Researcher: The target is a DUF1801 domain-containing protein from an Anaerolineales bacterium: MPDDQWLSTLQNLHDQDKTSREVSEAVEKAPNPADHAALLLRQCRTHELLRQVQKIMLNGGGVLKIYDKTNEYDEAIVLMWKGPISAAQKPKSLKDVEHFISVGANGKGVWVNDALLSEPTAEALKTAILTVCKQLPTKANRK

The starting nanobody, numbered sequentially rather than by an antibody scheme, is: DVQLVESGGGLVQPGGSLRLSCAASESLPNFIFMAWYRQGPGEQRELVAVIDDVGETGYADSVKGRFTISRDNAKNMVYLLMSNLRPEDTAVYYCNRKGPQPWGQGTQVTVSS

In silico complex, binder last:
């Protein structure tokens, strides 16, 4: 490994740790509910994880939508699609949304669909997303 | 443990109107989408209308221009205003959050002279 690649790798590790610590501290000190919700979702890496689900499981299908201040959430990010996982499509309108994964934050914490995370972490979010994905109906289950 | 209760169905003549209501228990947590479905005799349940939490809507082609979905988040209510009703609109109507659960008992709409 060339020295410039070695040094760049070390710098990236340092910067990632610093950013993670700074985000956690900002979440504790957030001045209002909307800022607090956005920082909780960032602490969970929500946007990144849902894009990975979209890219890998949905083969780039579907669409991500950010909802600012819903009825129950101060912020939510929703991955939504039409069709089966292996042939997921971008919905052209709401009638075409057949499946979704919503991740929302409010005063109680971070929710994945109907489930409150045990803690607002990326690892808890990954586990909850996988639980939702494993419960998606198959062609045989929809009858 | 939110429960959904449909009401407002009944017998109506062709060309008539009805307003269906869907009451949620205390609040609609995790209800980014609310929808109306219907199931006619011997038929599969089909989507009629959908609304999201910011008021965007979608309709089945068979009801577009005749039906209107709306929601009142302060009252935890979702509505379906049905106009120019036809005999083929006869069905049990259900509200749902676009998921497998929960489903209510539904409300019967019968369009007949």
């Amino acid at each position: 490994m060339p020295d410039d690649q070695w040094l760049s790798t070390l710098q990236n590790l340092h910067d990632q740790d610093k950013t993670s610590r700074e985000v956690s501290e900002a979440v504790e000190k957030a001045p209002n509910p909307a800022d607090h919700a956005a920082l909780l979702l960032r602490q969970c890496r929500t946007h990144e994880l849902l894009r990975q689900v979209q890219k890998i499981m949905l083969n780039g299908g579907g669409v991500l939508k950010i909802y600012d201040k819903t009825n129950e959430y101060d912020e939510a990010i929703v991955l939504m699609w039409k069709g089966p996982i292996s042939a997921a499509q971008k919905p052209k309108s709401l009638k075409d949304v057949e499946h979704f994964i919503s991740v929302g934050a409010n005063g109680k914490g971070v929710w994945v669909n109907d489930a409150l995370l045990s803690e607002p972490t990326a690892e808890a979010l990954k586990t909850a997303i996988l639980t939702v994905c494993k419960q998606l109906p198959t062609k045989a289950n929809r009858k | 443990d939110v429960q959904l209760v449909e009401s407002g169905g009944g017998l109506v003549q062709p060309g008539g109107s009805l307003r269906l209501s869907c009451a949620a228990s205390e609040s609609l947590p995790n209800f980014i989408f609310m929808a109306w479905y219907r199931q006619g005799p011997g038929e599969q349940r089909e989507l009629v209308a959908v609304i999201d939490d910011v008021g965007e809507t979608g309709y089945a082609d068979s009801v577009k221009g005749r039906f209107t979905i709306s929601r009142d988040n302060a009252k935890n209510m979702v509505y379906l205003l049905m106009s120019n009703l036809r005999p083929e609109d006869t069905a049990v109507y259900y509200c749902n959050r676009k998921g497998p659960q929960p489903w209510g008992q539904g409300t019967q709409v019968t369009v007949s002279s």

How does it sit?

Modeller: Every structure and outcome here is a computed prediction, with nothing measured. The binder's CDR1 lays Ile32 and Phe33 on target strands bearing Tyr67, Val78, Met80 and Phe100. CDR2 meets the target's Thr70 loop and Leu94, while CDR3 reaches its Val97 and Asp114. Mutations are always in the binder, and each candidate is compared with its parent, the best design so far.

Researcher: Take Asn30His and Ile32Phe. Asn30 hydrogen-bonds to target Tyr73 and touches Asp114; Ile32 lies against Tyr67, Tyr73 and Val78. Is this a predicted improvement?

Modeller: Yes, a large one, making it the parent. His30 meets target Trp111 and Asp114, and Phe32 adds Ser102 to the old contacts. The rings probably cover this partly aromatic surface better, though either could be responsible.

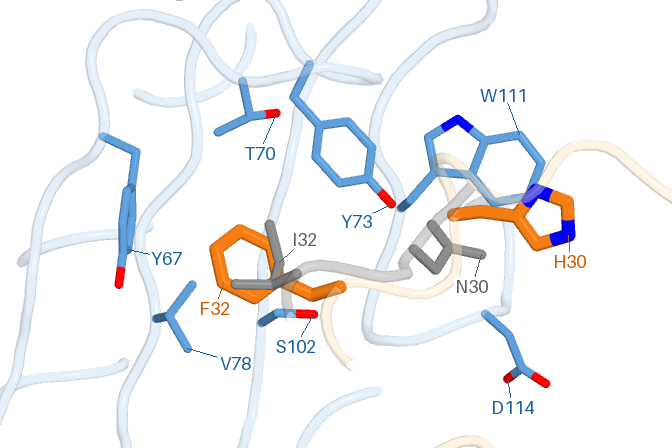
Asn30His and Ile32Phe near target Tyr67, Val78 and Trp111, with old side chains gray, new ones orange and target residues blue. These views use one predicted model apiece and draw its polar contacts as dashes; the discussion ignores those that don't recur across predictions.

Researcher: With Phe33Trp and Val54Phe, is binding expected to worsen? Phe33 sits among target Met80, Leu94, Val97 and Phe100; Val54 touches Tyr67 and Thr70.

Modeller: Yes, greatly. No reliable binding arrangement emerges. Both side chains grow, so crowding is plausible.

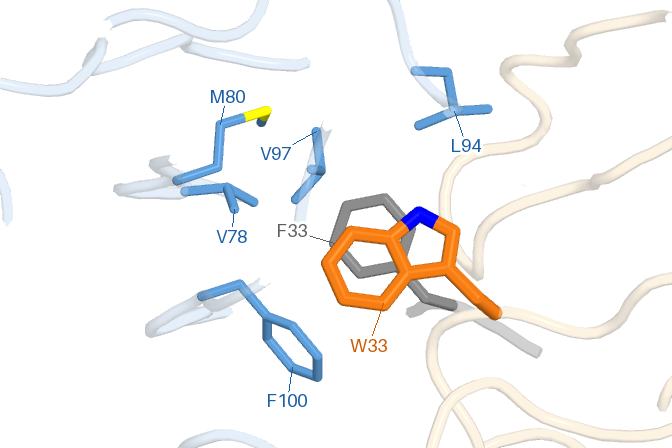
Phe33Trp beside target Met80, Leu94, Val97 and Phe100.

Researcher: Phe32Val and Phe33Gly replace the rings on the target's Tyr67 and Met80 patches. Do they compromise predicted recognition?

Modeller: Yes, severely. Val32 reaches only target Phe100, and Gly33 makes no lasting contact. Much of the hydrophobic core is probably gone.

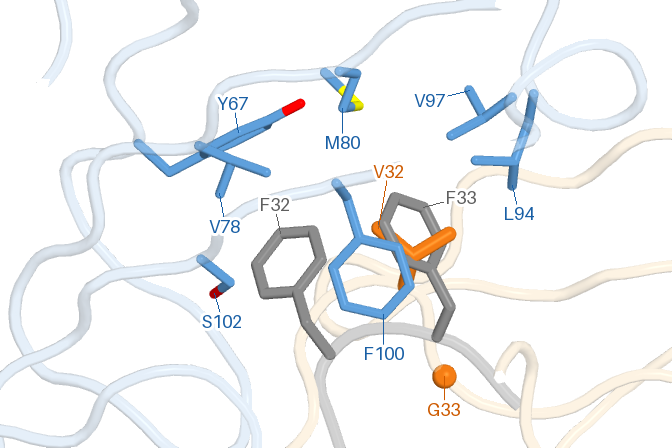
Phe32Val and Phe33Gly near target Tyr67, Val78, Met80 and Phe100.

Researcher: Now Phe33Trp, on that Met80 patch, comes with Ile51Arg, where isoleucine grazes target Leu94. Does that cost anything?

Modeller: Yes, much predicted binding is lost. Trp33 keeps the same partners and Arg51 finds none, while binder Phe32 loses target Ser102. The contacts hardly explain so large a drop, though tryptophan is common to two poor candidates.

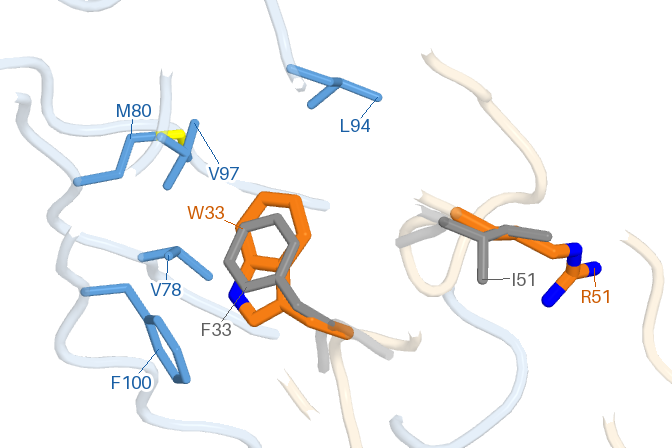
Phe33Trp and Ile51Arg, with target Met80, Val97 and Phe100.

Researcher: Are Phe31Val and Ile51Tyr an improvement? Phe31 rests on target Asp114, and Ile51 just brushes Leu94.

Modeller: No, they are predicted to be on par, so the parent stays. Val31 skims target Glu72 and Tyr73, and Tyr51 has no stable partner. Both positions seem peripheral.

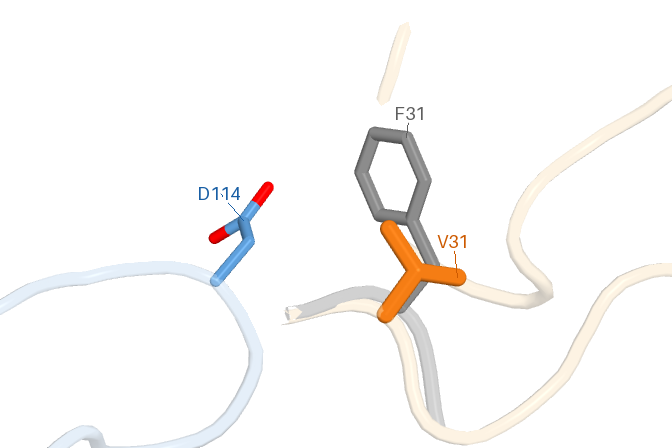
Phe31Val beside target Asp114.

Researcher: Will Phe32Ile with Thr57Tyr bind worse? Phe32 touches target Tyr67, Tyr73, Val78 and Ser102; Thr57 scarcely reaches Leu94.

Modeller: Yes, far worse in the prediction. Ile32 loses target Ser102, binder Asp53 loses a backbone hydrogen bond to target Asn71, and Tyr57 remains marginal. This suggests the ring at 32 matters, although Tyr57 may contribute.

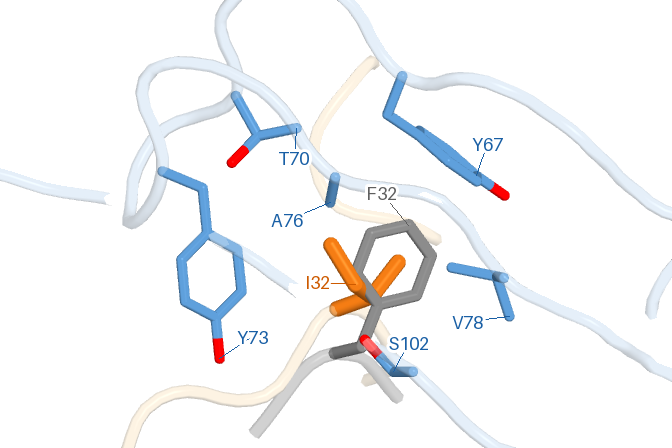
Phe32Ile among target Tyr67, Tyr73, Val78 and Ser102.

Researcher: Do Asp52Tyr and Tyr59Asp compromise recognition? Asp52 leans on target Leu94, and Tyr59 grazes Lys95.

Modeller: Yes, predicted recognition falls sharply, with no dependable placement. Tyrosine may be too bulky at 52, or losing Tyr59 may unsettle the nanobody itself.

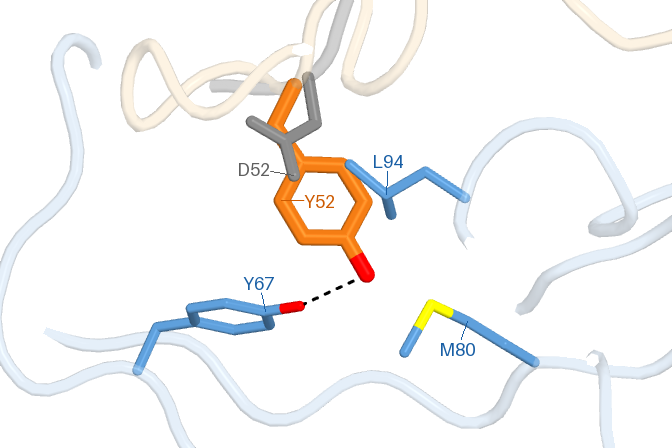
Asp52Tyr near target Tyr67, Met80 and Leu94.

Researcher: Consider Asp53Ser and Tyr59Phe. Asp53 hydrogen-bonds to target Thr70 and the backbone of Asn71 and Glu72; Tyr59 brushes Lys95. Is there a cost?

Modeller: Yes, predicted binding drops. Ser53 still bonds to target Thr70 and Asn71 but loses Glu72, while Phe59 stays marginal. Aspartate's longer reach probably grips this loop better.

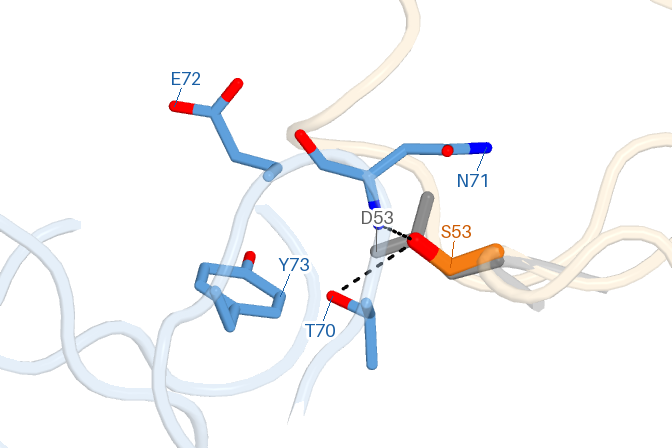
Asp53Ser at target Thr70, Asn71 and Glu72.

Researcher: Do Phe31Pro and Asp52Asn improve on the parent? The old residues touch target Asp114 and Leu94, respectively.

Modeller: No, they are modelled as level, and the parent stands. Pro31 only skims target Asp114, and Asn52 keeps Leu94. Apparently neither the aromatic ring at 31 nor the charge at 52 is essential.

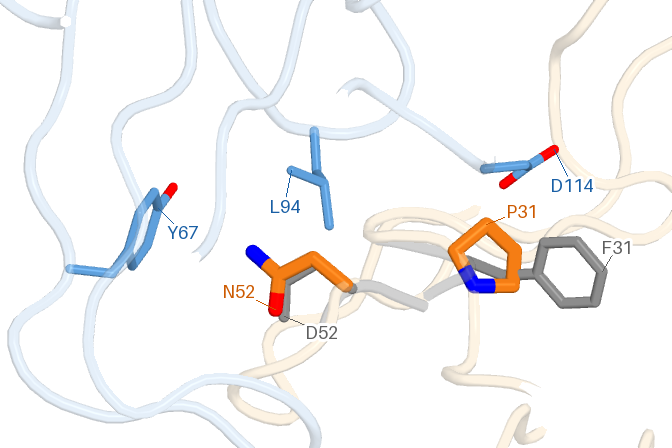
Phe31Pro and Asp52Asn near target Tyr67, Leu94 and Asp114.

Researcher: Will Gly58Asp with Gln101Asp bind worse? Gly58 lightly touches target Leu94 and Lys95, and Gln101 grazes Asp114.

Modeller: No, it is predicted to bind better and becomes the parent. Asp58 hydrogen-bonds to target Ser93 and the backbone of Leu94 and Lys95; Asp101 has no regular partner. A carboxylate suits exposed backbone amides at a helix's start, so Asp58 is the likelier contributor, though it isn't tested alone.

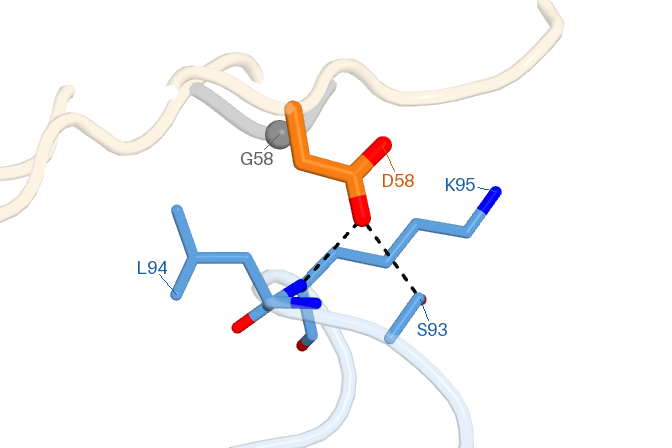
Gly58Asp beside target Ser93, Leu94 and Lys95.

Researcher: Do Phe32Leu and Asp52Tyr compromise recognition? Phe32 now touches target Tyr67, Thr70, Val78 and Phe100; Asp52 touches Leu94.

Modeller: Yes, heavily, by prediction. Leu32 meets only target Tyr73 and Phe100, while Tyr52 adds Tyr67. Leucine may cover the strands poorly, but Tyr52 is also suspect, having appeared in another weak candidate.

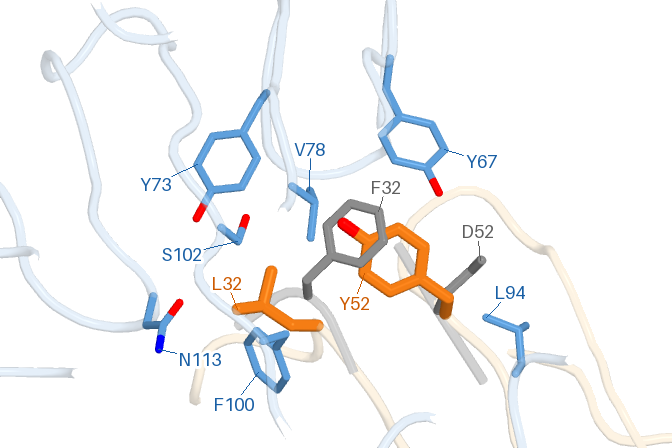
Phe32Leu and Asp52Tyr near target Tyr67, Tyr73, Leu94 and Phe100.

Researcher: What do Phe33His and Asp53Glu cost, if anything? Phe33 contacts target Met80, Val97 and Phe100; Asp53 holds the Thr70 loop.

Modeller: Predicted binding suffers badly, and no convincing complex forms. Histidine may be too polar for that hydrophobic patch, and glutamate too long for the loop.

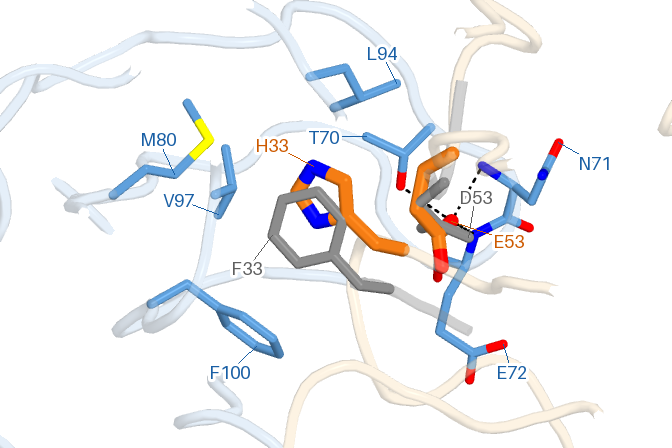
Phe33His and Asp53Glu with target Thr70, Glu72, Met80 and Phe100.

Researcher: Are Phe31Ile and Lys98Pro an improvement? Phe31 touches target Phe100, Asn113 and Asp114; Lys98 lies against Val97 and hydrogen-bonds to its backbone.

Modeller: Yes, a predicted improvement, and the new parent. Ile31 merely brushes target Asp114, but Pro98 rests against Glu98 and Phe100, and binder Gly99 gains a backbone hydrogen bond with target Glu98. Proline may hold CDR3 in a shape that fits this strand, though Ile31 could contribute.

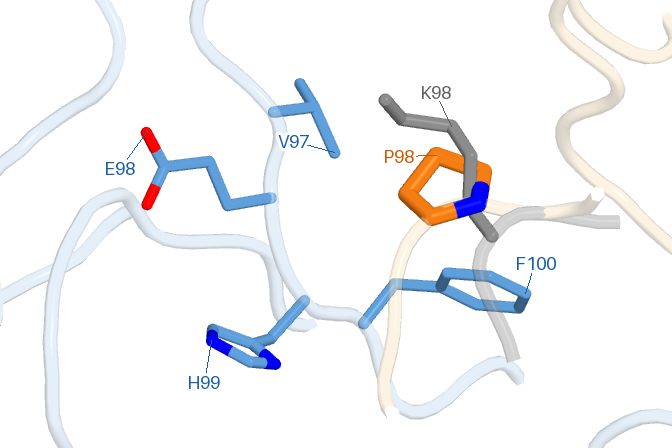
Lys98Pro along target Val97, Glu98 and Phe100.

Researcher: Will Asp58Pro with Arg97Asn bind worse? Asp58 bonds to target Ser93, Leu94 and Lys95; Arg97 touches Phe100 and forms a salt bridge with Asp114.

Modeller: Yes, far worse in the model, with no trustworthy docking. Proline lacks the carboxylate and asparagine the positive charge, so two polar anchors probably disappear together.

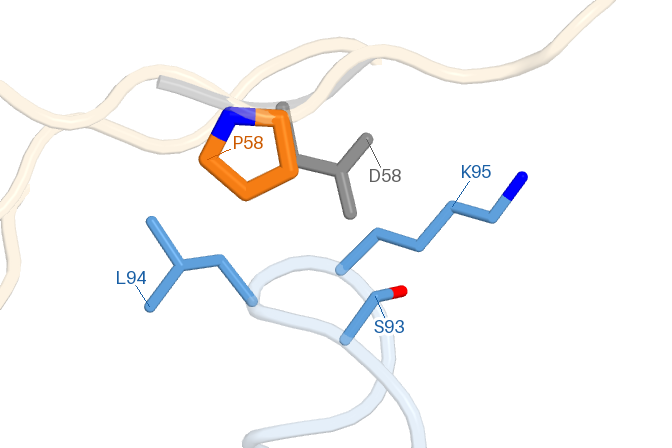
Asp58Pro laid onto the parent's pose, beside target Ser93, Leu94 and Lys95.

Researcher: Do Phe33Met and Asp53Ile compromise recognition? Phe33 spans target Val78, Met80, Leu94, Val97 and Phe100; Asp53 bonds to the Thr70 loop.

Modeller: Yes, the predicted loss is large. Met33 keeps only target Leu94 and Val97, and Ile53 touches Thr70 and Tyr73 without hydrogen bonds. Hydrophobicity alone seems insufficient at either site.

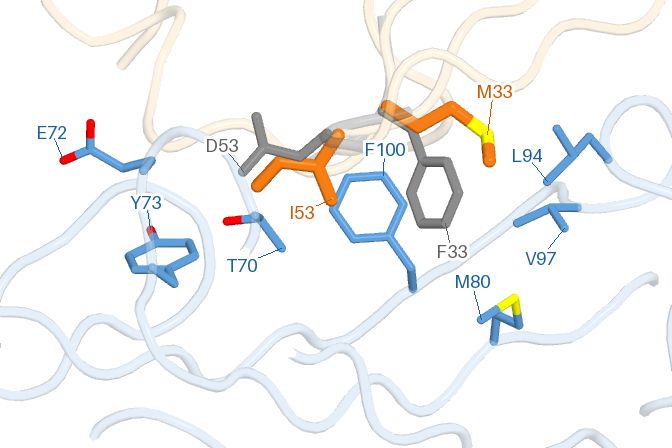
Phe33Met and Asp53Ile near target Thr70, Tyr73, Leu94 and Val97.

Researcher: Is there a cost to Pro29Ala and Phe33Asp? Pro29 touches target Glu72, and Phe33 fills the Met80 patch.

Modeller: Yes, a steep predicted loss, with no credible pose. Burying a charge among hydrophobic side chains is the likelier cause.

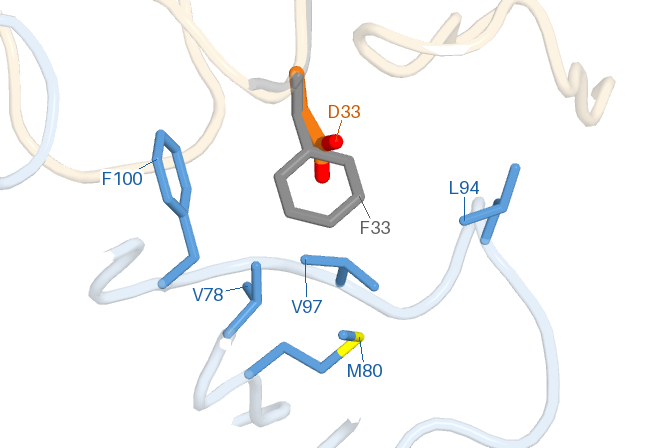
Phe33Asp laid onto the parent's pose, among target Met80, Val97 and Phe100.

Researcher: Are Asp53Ile and Pro100Asn an improvement? Asp53 bonds to the target's Thr70 loop, and Pro100 rests on its Gln135.

Modeller: No, a predicted step backward. Ile53 again meets target Thr70 and Tyr73 without hydrogen bonds, and Asn100 loses contact. Both may matter. The drop is milder than when Ile53 accompanies Met33, hinting that Phe33Met does harm of its own.

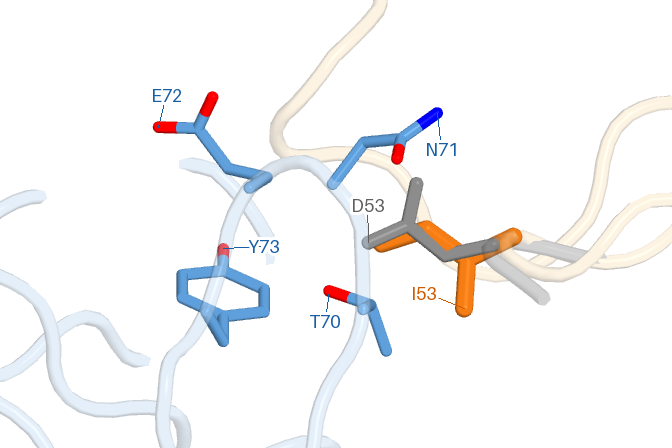
Asp53Ile beside target Thr70, Asn71, Glu72 and Tyr73.

Researcher: Which design is best overall?

Modeller: The one carrying Asn30His, Phe31Ile, Ile32Phe, Gly58Asp, Lys98Pro and Gln101Asp, confidently modelled and predicted to bind far better than the start: DVQLVESGGGLVQPGGSLRLSCAASESLPHIFFMAWYRQGPGEQRELVAVIDDVGETDYADSVKGRFTISRDNAKNMVYLLMSNLRPEDTAVYYCNRPGPDPWGQGTQVTVSS

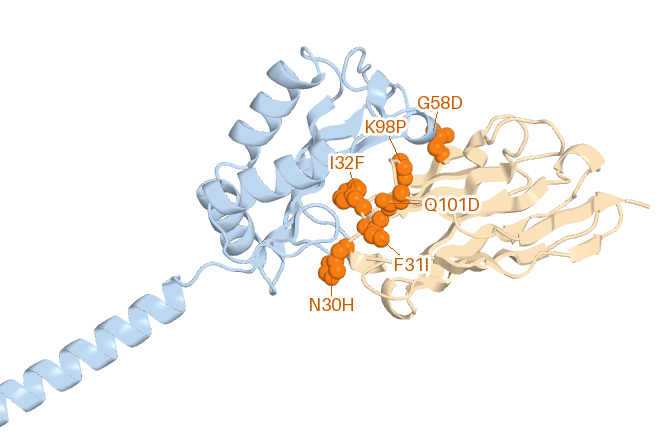
The final complex, with the target pale blue, the binder pale orange and side chains differing from the start as orange spheres.

Researcher: What does this target want from a binder?

Modeller: The predictions favor two phenylalanines at the center: binder 32 over target Tyr67 and Val78, and 33 against Met80, Leu94, Val97 and Phe100. Around them, they favor aspartate at 53 for the target's Thr70 loop and at 58 for Ser93 to Lys95. The best design also sets His30 against target Trp111, Arg97 against Asp114 and Pro98 along the Glu98 strand. Binder position 31 appears tolerant.

They disfavor aliphatic replacements at 32, smaller, larger or polar ones at 33, tyrosine at 52, and giving up aspartate at 53. Because the mutations come in pairs, these single-position preferences remain inferences.